The surface this binder covers is one face of a helix, together with neighboring stretches of strand and loop, on a PBP domain-containing protein from bacterium BMS3Abin03. The binder is a 71-residue minibinder with three helices. Every structure here, and every statement about binding, comes from computational prediction rather than measurement.

The target, which may be one domain of the full protein, reads: MKNIKIYRIMIVIFLAFISTNNLYTQIVVIVNSKNPVTSLTLEELERIYTANVVRWESVNDGEEYITLSDYKNKSDVVERFFKTVTGLSHLKIRLEWIGKMLTGEIQHVPNKSATEKDVIEFIASNKGAIGFVNASMINEFPESVKVLKINEKNYTESDYPLR

The starting binder reads: MSEKARIAYAIIKELTKIGAENAGNPGVARTVEEWKREAYGQLNAEEKRDVDKELEIWLREFRREQRRKRQ

Modelled complex:
């Protein structure tokens, strides 16, 4: 009798733990806390990550450049992000950025980080920066890093678009 | 180095990484080589010398790293 109640409680705790582990599929988009942006649509995020929009309208009277963050290494998170946001592979978006550098549309390729922690540190120290990390990293964020809503959805909502 | 040379250097390094990651894809190889030539060709003689000096050092280390990854 008591062992059955303990078993049920442990099942509930285990299911709750599994539910929080399902957050590991979500990709959160992060910016510096001094950036007043709180939400982006997928279309706005696409224009940012394709470097078709290169300035934050809401930062320094529209004078703050967007500084993209990217990764040195391949991962499923990186490929899912670019496929969902741009419809392009990581390879194709990198080639697109280089093409824009050659034409002078942008000055530099995105900042390349080895780890998600390095991305977080880059965002924390750069007011114009934007990056993406797995939602499992949220407990690592300093106060200078904030999470954006995407299509007005928080990453915990079932219809959050970046998975 | 000039700003223009720094940009070309950054482009050539990124293209070199893309080429290594996609070895055996002739379309990628062609694009990488064409765009390296374009970035380098925009430079004057002094800028080319500066980029060549920096690339020599970087490529030596990059090739060493690529060999370690295969082992």
């Amino acid at each position: 009798m008591k062992n059955i109640k303990i078993y049920r409680i442990m099942i509930v705790i285990f299911l709750a733990f599994i539910s929080t582990n399902n957050l590991y599929t979500q990709i959160v988009v992060i910016v510096n806390s001094k950036n007043p942006v709180t939400s982006l649509t997928l279309e706005e995020l696409e224009r940012i990550y394709t470097a078709n929009v290169v300035r934050w309208e809401s930062v320094n009277d529209g004078e703050e450049y967007i500084t993209l963050s990217d990764y040195k290494n391949k991962s499923d998170v990186v490929e899912r992000f670019f496929k969902t946001v741009t419809g392009l592979s990581h390879l194709k978006i990198r080639l697109e950025w280089i093409g824009k550098m050659l034409t002078g549309e942008i000055q530099h390729v995105p900042n390349k980080s080895a780890t998600e922690k390095d991305v977080i540190e880059f965002i924390a120290s750069n007011k114009g920066a934007i990056g993406f990390v797995n939602a499992s990293m949220i407990n690592e964020f300093p106060e200078s890093v904030k999470v954006l809503k995407i299509n007005e959805k928080n990453y915990t909502e079932s219809d959050y678009p970046l998975r | 180095m000039s700003e223009k040379a720094r940009i070309a250097y950054a482009i050539i390094k990124e293209l070199t990484k893309i080429g290594a990651e996609n070895a055996g894809n002739p379309g990628v190889a062609r694009t990488v080589e064409e765009w390296k030539r374009e970035a380098y060709g925009q430079l004057n003689a002094e800028e080319k010398r500066d980029v060549d000096k920096e690339l020599e050092i970087w490529l030596r280390e990059f090739r060493r790293e690529q060999r370690r990854k295969r082992q």

Each mutant is made from the best design so far, called the parent sequence, and is compared with it. Swaps are always in the binder, and target residues are identified as such. At the outset, the binder cannot be placed on the target with confidence.

The modeled complex suggests that E14L, in helix 1, loosens binding relative to the parent sequence. The swap trades a negative charge for a hydrophobic side chain. Neither version has a reliable placement, so no contact explains the loss.

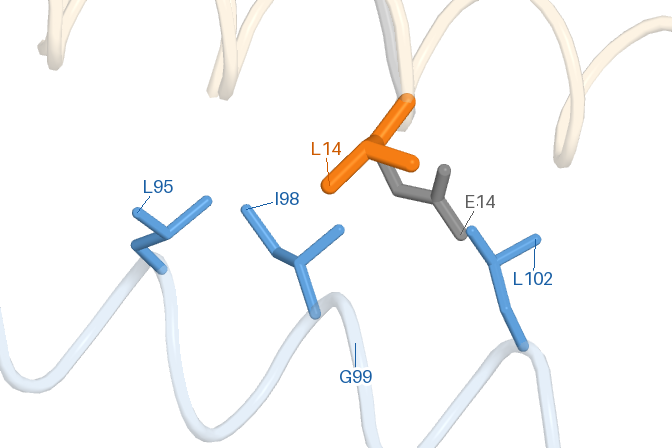
E14L near target L95, I98, G99 and L102, with the parent laid onto the mutant's pose, the old side chain gray, the new one orange and target residues blue. Each close-up shows one of several predicted models, with close polar atoms joined by dashes; the text counts only contacts that most of the models share.

Our model suggests that I11Q and E21L in helix 1, with E38K in helix 2, hinder recognition of the target. A hydrophobic residue turns polar, one acid disappears and another becomes a base. The pose stays uncertain, and these effects cannot be separated.

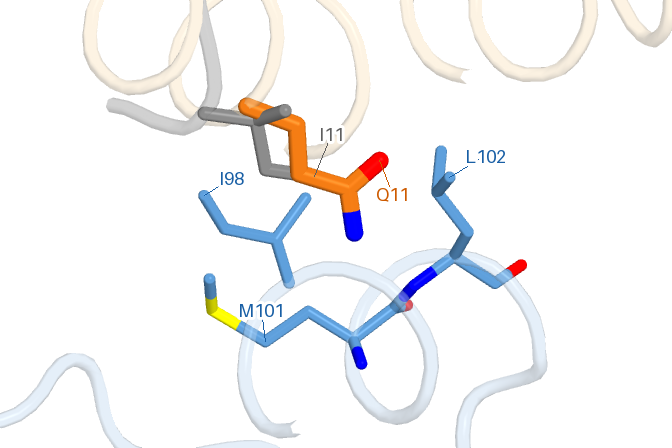
I11Q beside target I98, M101 and L102.

For E3F and E14K in helix 1, with A39Q in helix 2, the predicted consequence for complex formation is a loss. The binder becomes more positive and gains bulk at positions 3 and 39, but there are no dependable contacts to interpret.

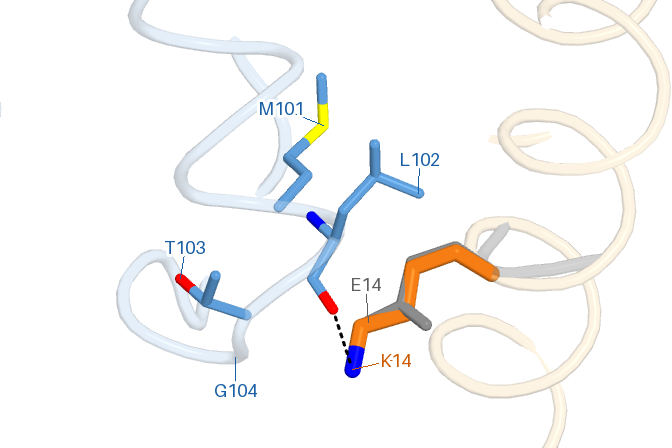
E14K near target M101, L102, T103 and G104, with the parent laid onto the mutant's pose.

The binder with E14R is predicted to bind less avidly than the parent sequence. Its placement is again unresolved. Still, leucine and arginine have each done worse here as lone swaps, which hints that the glutamate itself is useful.

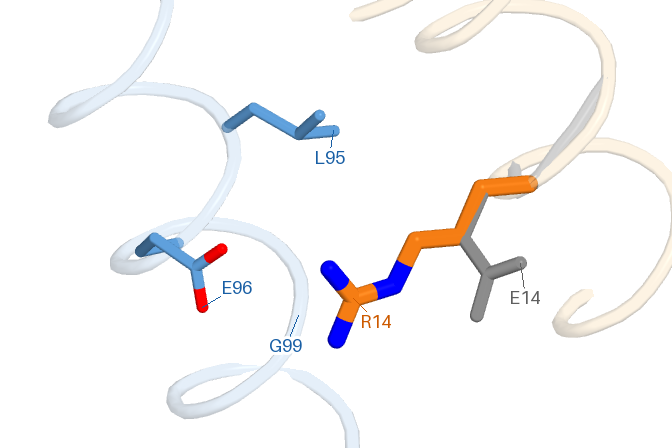
E14R near target L95, E96 and G99, with the parent overlaid on the mutant's pose.

Together, I11Q, E14D, L15T and E21D compromise predicted affinity. The aspartates keep the negative charge but shorten its reach, while glutamine and threonine make helix 1 less hydrophobic. Either change could matter, and no trustworthy pose distinguishes them.

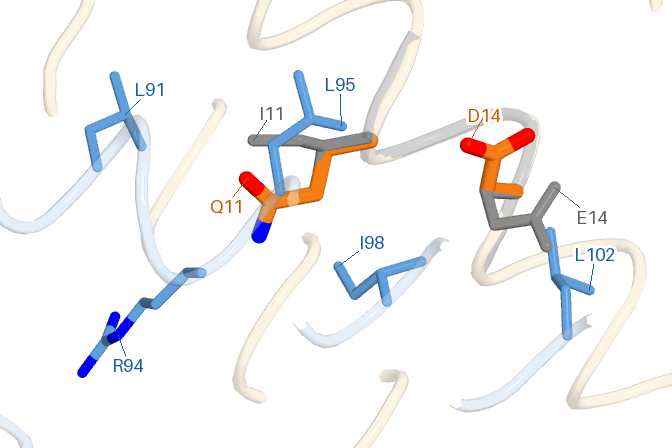
I11Q and E14D near target L91, R94, L95, I98 and L102, with the parent laid onto the mutant's pose.

One would expect the I18K mutant to bind more weakly than the parent sequence. A branched hydrophobic side chain in helix 1 becomes flexible and charged. Burying a charge is costly, though the uncertain pose cannot show whether that happens here.

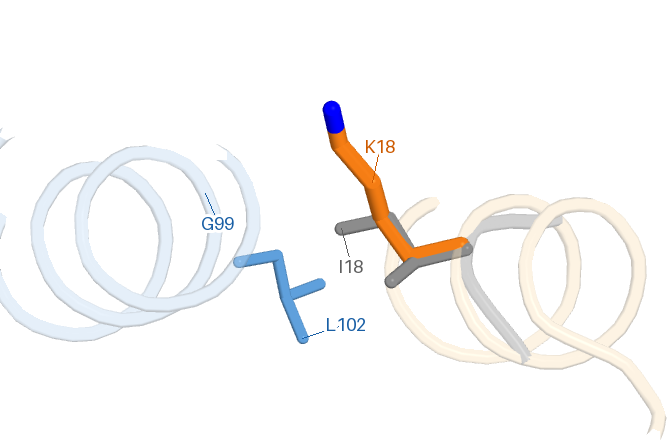
I18K near target G99 and L102, with the parent overlaid on the mutant's pose.

The modeled complex suggests that I18S loosens binding. Contacts remain unresolved, but small, neutral serine has now lost ground as well as long, charged lysine. A reasonable inference is that position 18 benefits from isoleucine's nonpolar surface and shape.

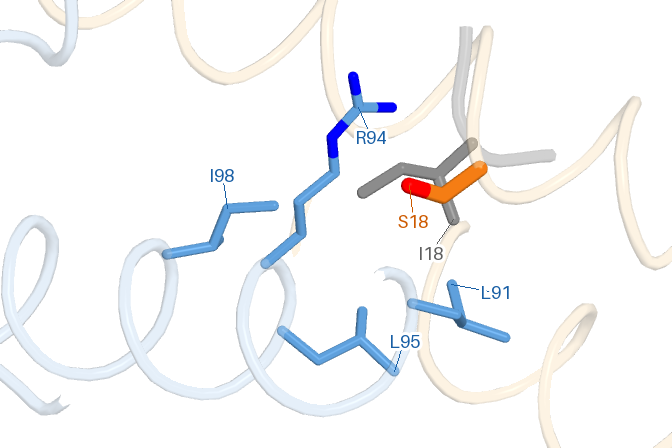
I18S beside target L91, R94, L95 and I98.

Our model suggests that I7F, I11V and E14H together hinder recognition. Along one side of helix 1, position 7 grows a ring, position 11 loses a carbon and position 14 gives up its negative charge. The result fits the earlier losses at position 14, but with three swaps and no reliable placement, none can be singled out.

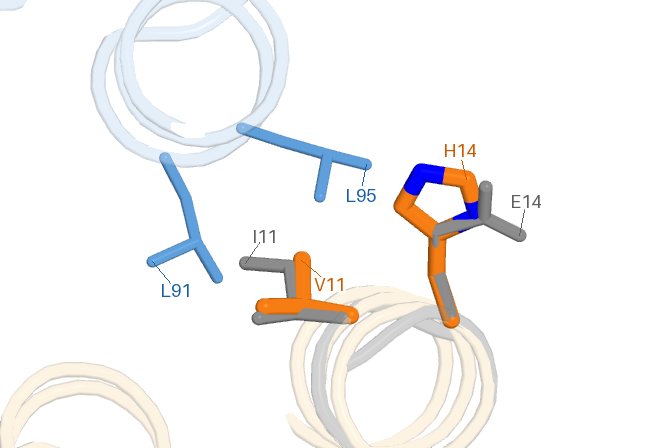
E14H and I11V near target L91 and L95, with the parent laid onto the mutant's pose.

With I11Y, I18L and E21Y, complex formation is predicted to suffer. Helix 1 gains aromatic rings and loses an acid, while position 18 stays hydrophobic but changes its branching. Without a settled pose, the cause remains open.

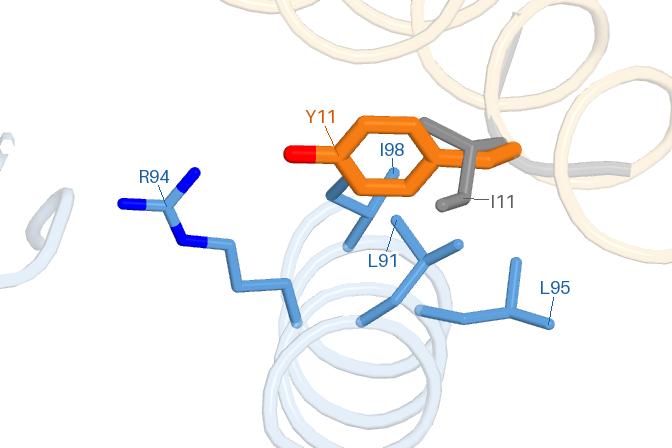
I11Y near target L91, R94, L95 and I98, with the parent overlaid on the mutant's pose.

The binder with L15Y and I18K in helix 1, plus W35M and E38A in helix 2, is expected to bind less avidly than the parent sequence. Position 15 gains bulk while both helix 2 positions lose it. I18K was unfavorable alone and may contribute, though there are no firm contacts to check. The starting binder is still the parent.

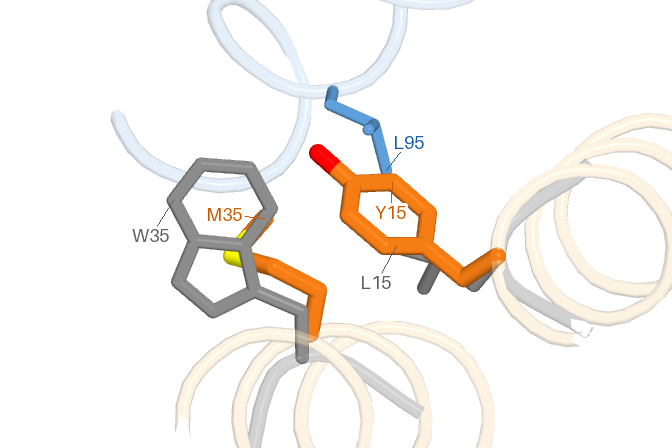
W35M and L15Y near target L95, with the parent laid onto the mutant's pose.

The T31I swap, in helix 2, greatly boosts predicted affinity. For the first time the binder has a well-defined place on the target. Isoleucine keeps threonine's branching next to the backbone but replaces its hydroxyl with a larger, nonpolar group. The new I31 only grazes target L95, which seems too little to explain so large a gain. It may help the binder's own helices settle against each other, or it may remove a polar group from the rim of a greasy patch.

The pose also lets us read the rest of the interface. Binder I18 rests against target L91, R94 and L95, and binder L15 meets target I98. From helix 2, W35 lies across target L95, I98, G99 and L102. These target residues fall on successive turns of one helix and form a largely hydrophobic stripe. T31I is carried forward.

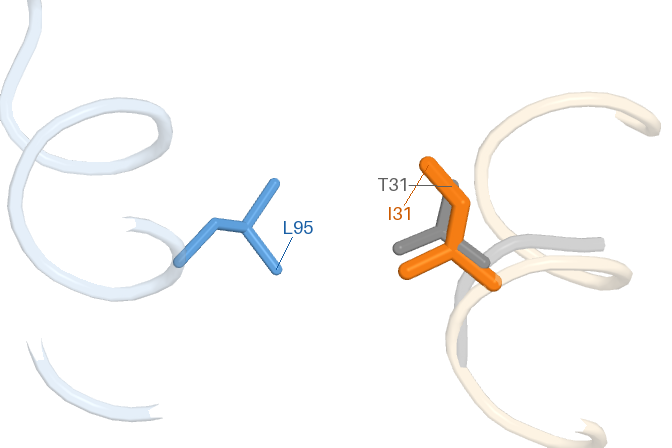
T31I beside target L95.

One would expect the R64K mutant to bind about as tightly as the parent sequence. Position 64 is in helix 3, where neither arginine nor lysine keeps a lasting contact with the target, and the positive charge is preserved. Elsewhere, binder I7 picks up a contact with target Q107, without an evident benefit. The parent stays as it is.

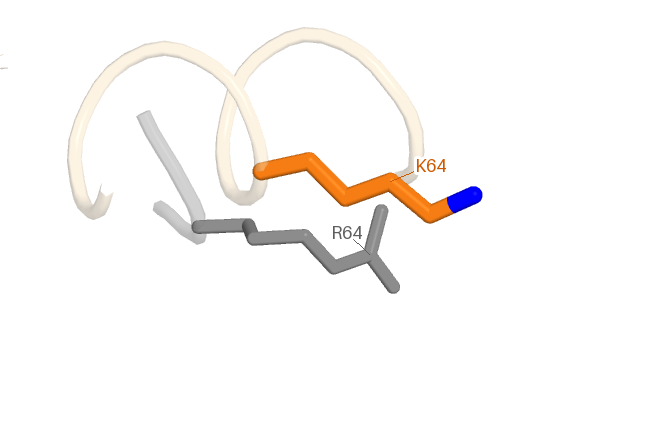
R64K, with no target residue near enough to be drawn.

The modeled complex suggests that E38Q and Y40W in helix 2, with R64K in helix 3, tighten binding by a wide margin. Binder E38 was nestled against target L102, whereas Q38 just brushes it. Positions 40 and 64 have no consistent contact with the target before or after. Away from the swaps, binder Q42 gains a hydrogen bond to the backbone of target L102, and binder I7 comes against target Q107.

R64K alone brought that same I7 contact and made little difference, so attention falls on the other two swaps. Removing a charge beside a leucine could lower the cost of shedding water, and the tryptophan might steady the binder's fold. Neither is tested separately. All three swaps join the parent sequence.

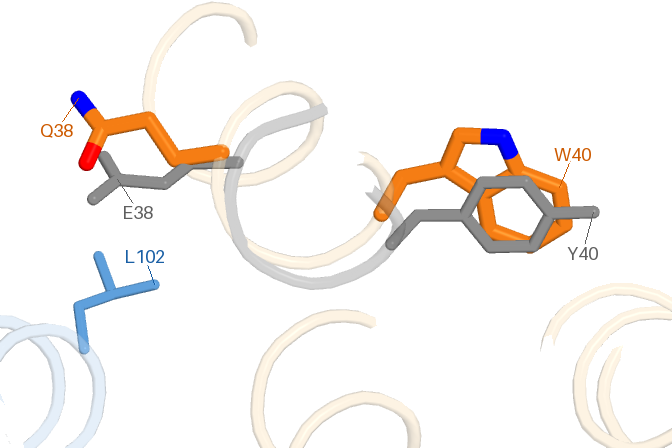
E38Q and Y40W, shown with target L102.

Our model suggests that K17L and I18H in helix 1, with W35Y in helix 2, severely hinder recognition. The binder no longer has a dependable pose. In the parent, K17 only skims target R94, but I18 sits among target L91, R94 and L95, and W35 covers target L95, I98, G99 and L102. Histidine is more polar than isoleucine, and tyrosine offers a smaller ring than tryptophan. Disturbing both ends of the hydrophobic stripe is a plausible cause, although the blame cannot be divided. The swaps are dropped.

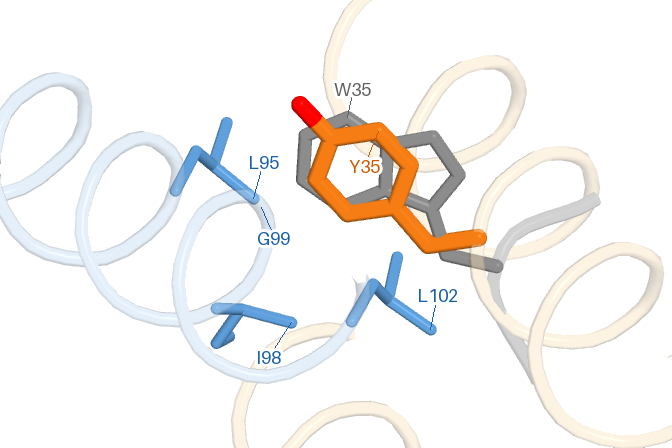
W35Y beside target L95, I98, G99 and L102.

For L15Y, I18W, W35G and A39T, the predicted consequence for complex formation is a large loss. Before the swaps, binder L15 touches target I98, binder I18 and W35 cover the stripe, and binder A39 lightly meets target L102. Afterward, no placement is convincing. Large rings at 15 and 18 may crowd the target helix, while glycine at 35 removes the whole side chain and tends to destabilize a helix. Bulk added in one place does not appear to make up for bulk removed from another, and the parent is kept.

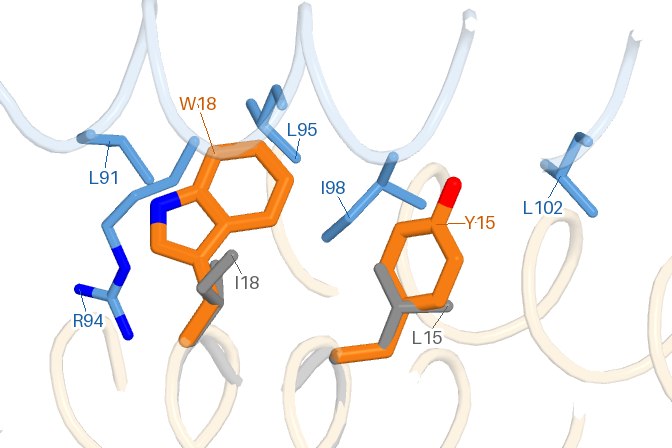
I18W and L15Y near target L91, R94, L95, I98 and L102, with the mutant laid onto the parent's pose.

The binder with I7T, A10W and N22T in helix 1, plus W58F in helix 3, is predicted to bind more avidly than the parent sequence. Binder A10 reached only target V109. The much larger W10 lies against target M101, V109, P110 and K112 and forms a hydrogen bond to the backbone of P110. Tryptophan suits such a site because it combines a broad nonpolar face with a ring NH that can donate to a carbonyl.

The other changes are subtler. Position 7 shifts from target Q107 to V109, and T22 settles against target L91, which N22 had only grazed. Binder I11 gains a contact with target I98, while position 58 has no lasting contact in either form. W10 is the most visible structural change, but the gain belongs to the four swaps as a group, and all are carried forward.

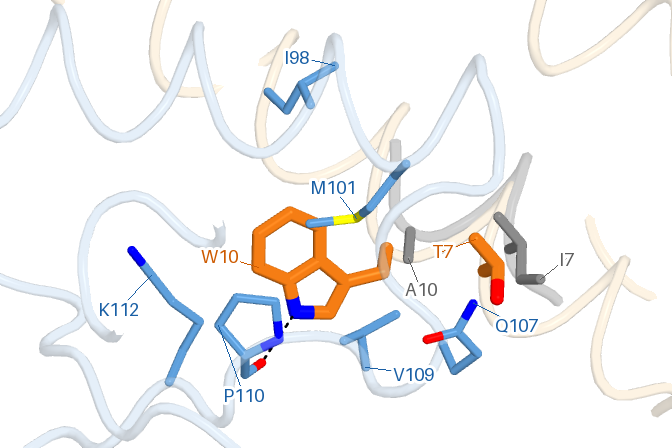
A10W and I7T beside target I98, M101, Q107, V109, P110 and K112.

The combination of W10Y, E14K, E21K and A39E sharply compromises predicted affinity. The mutant cannot be placed reliably, but the parent shows what is at stake. Binder E14 forms salt bridges with target R94 and K112 and leans on target I98, despite lying near the like charge of target D70. Binder E21 also pairs with target R94. Lysines at these positions would probably turn those attractions into repulsion.

Meanwhile, tyrosine is unlikely to reproduce the fit and backbone hydrogen bond of W10, and A39E puts a charge where alanine just reached target L102. Any of these could contribute, and none is kept. The salt bridges also suggest, in hindsight, why E14L and E14R lost ground: neither side chain can form such a bridge with a basic residue.

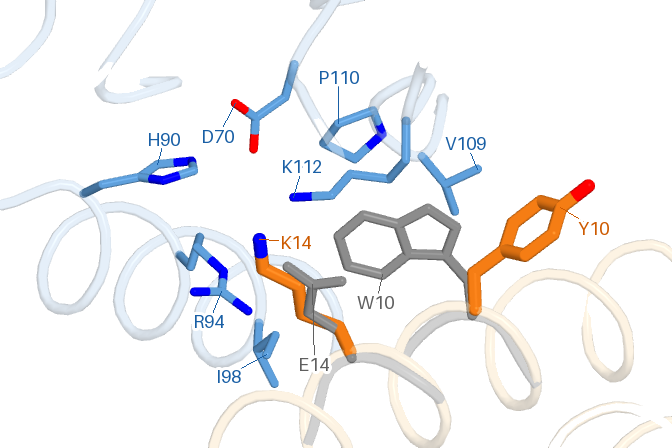
W10Y and E14K near target D70, H90, R94, I98, V109, P110 and K112, with the mutant overlaid on the parent's pose.

One would expect the mutant with I18Y, E21Y and W35Q to bind far more weakly than the parent sequence. Again there is no secure pose. Tyrosine may be too large for the place I18 occupies among target L91, R94 and L95, and at position 21 it cannot keep the salt bridge to target R94. Glutamine at 35 offers a polar amide to the nonpolar surface of target L95, I98, G99 and L102. The shares of the loss are unknown, and the parent is retained.

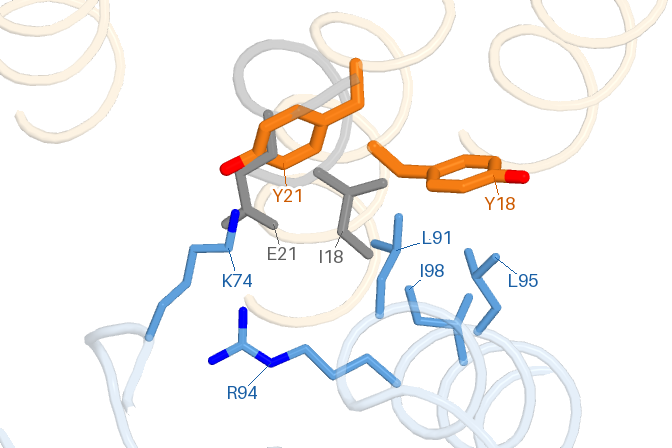
I18Y and E21Y beside target K74, L91, R94, L95 and I98.

The best design overall therefore carries I7T, A10W, N22T, T31I, E38Q, Y40W, W58F and R64K. It is predicted to bind far better than the starting binder, and its interface is modeled with confidence.

Its sequence reads: MSEKARTAYWIIKELTKIGAETAGNPGVARIVEEWKRQAWGQLNAEEKRDVDKELEIFLREFRKEQRRKRQ

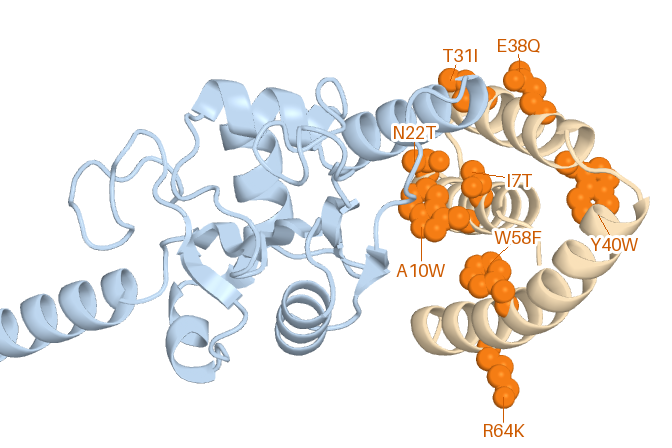
The whole final complex, with the target pale blue, the binder pale orange and the side chains that differ from the start as orange spheres.

The predictions favor a binder that covers the target's stripe of L91, L95, I98 and L102 with well-fitted nonpolar side chains. Helix 1 supplies medium-sized aliphatic residues at I11, L15 and I18, flanked by threonines at 7 and 22. Helix 2 supplies the broad ring of W35, over the space left by target G99, and a neutral Q38 beside target L102. A second tryptophan, at binder position 10, extends the interface to target V109, P110 and K112. Isoleucine at 31 is the only swap that gives a predicted gain on its own, although direct contact does little to explain it.

Beside the stripe, the predictions favor glutamates at binder positions 14 and 21, both facing target R94, with E14 also reaching target K112. They argue against removing or reversing the charge at 14 and against a polar or charged residue at 18. With less certainty, because these swaps came only in groups, they also discourage replacing E21, putting polar or aromatic side chains at 11 and 15, enlarging position 18 and shrinking W35.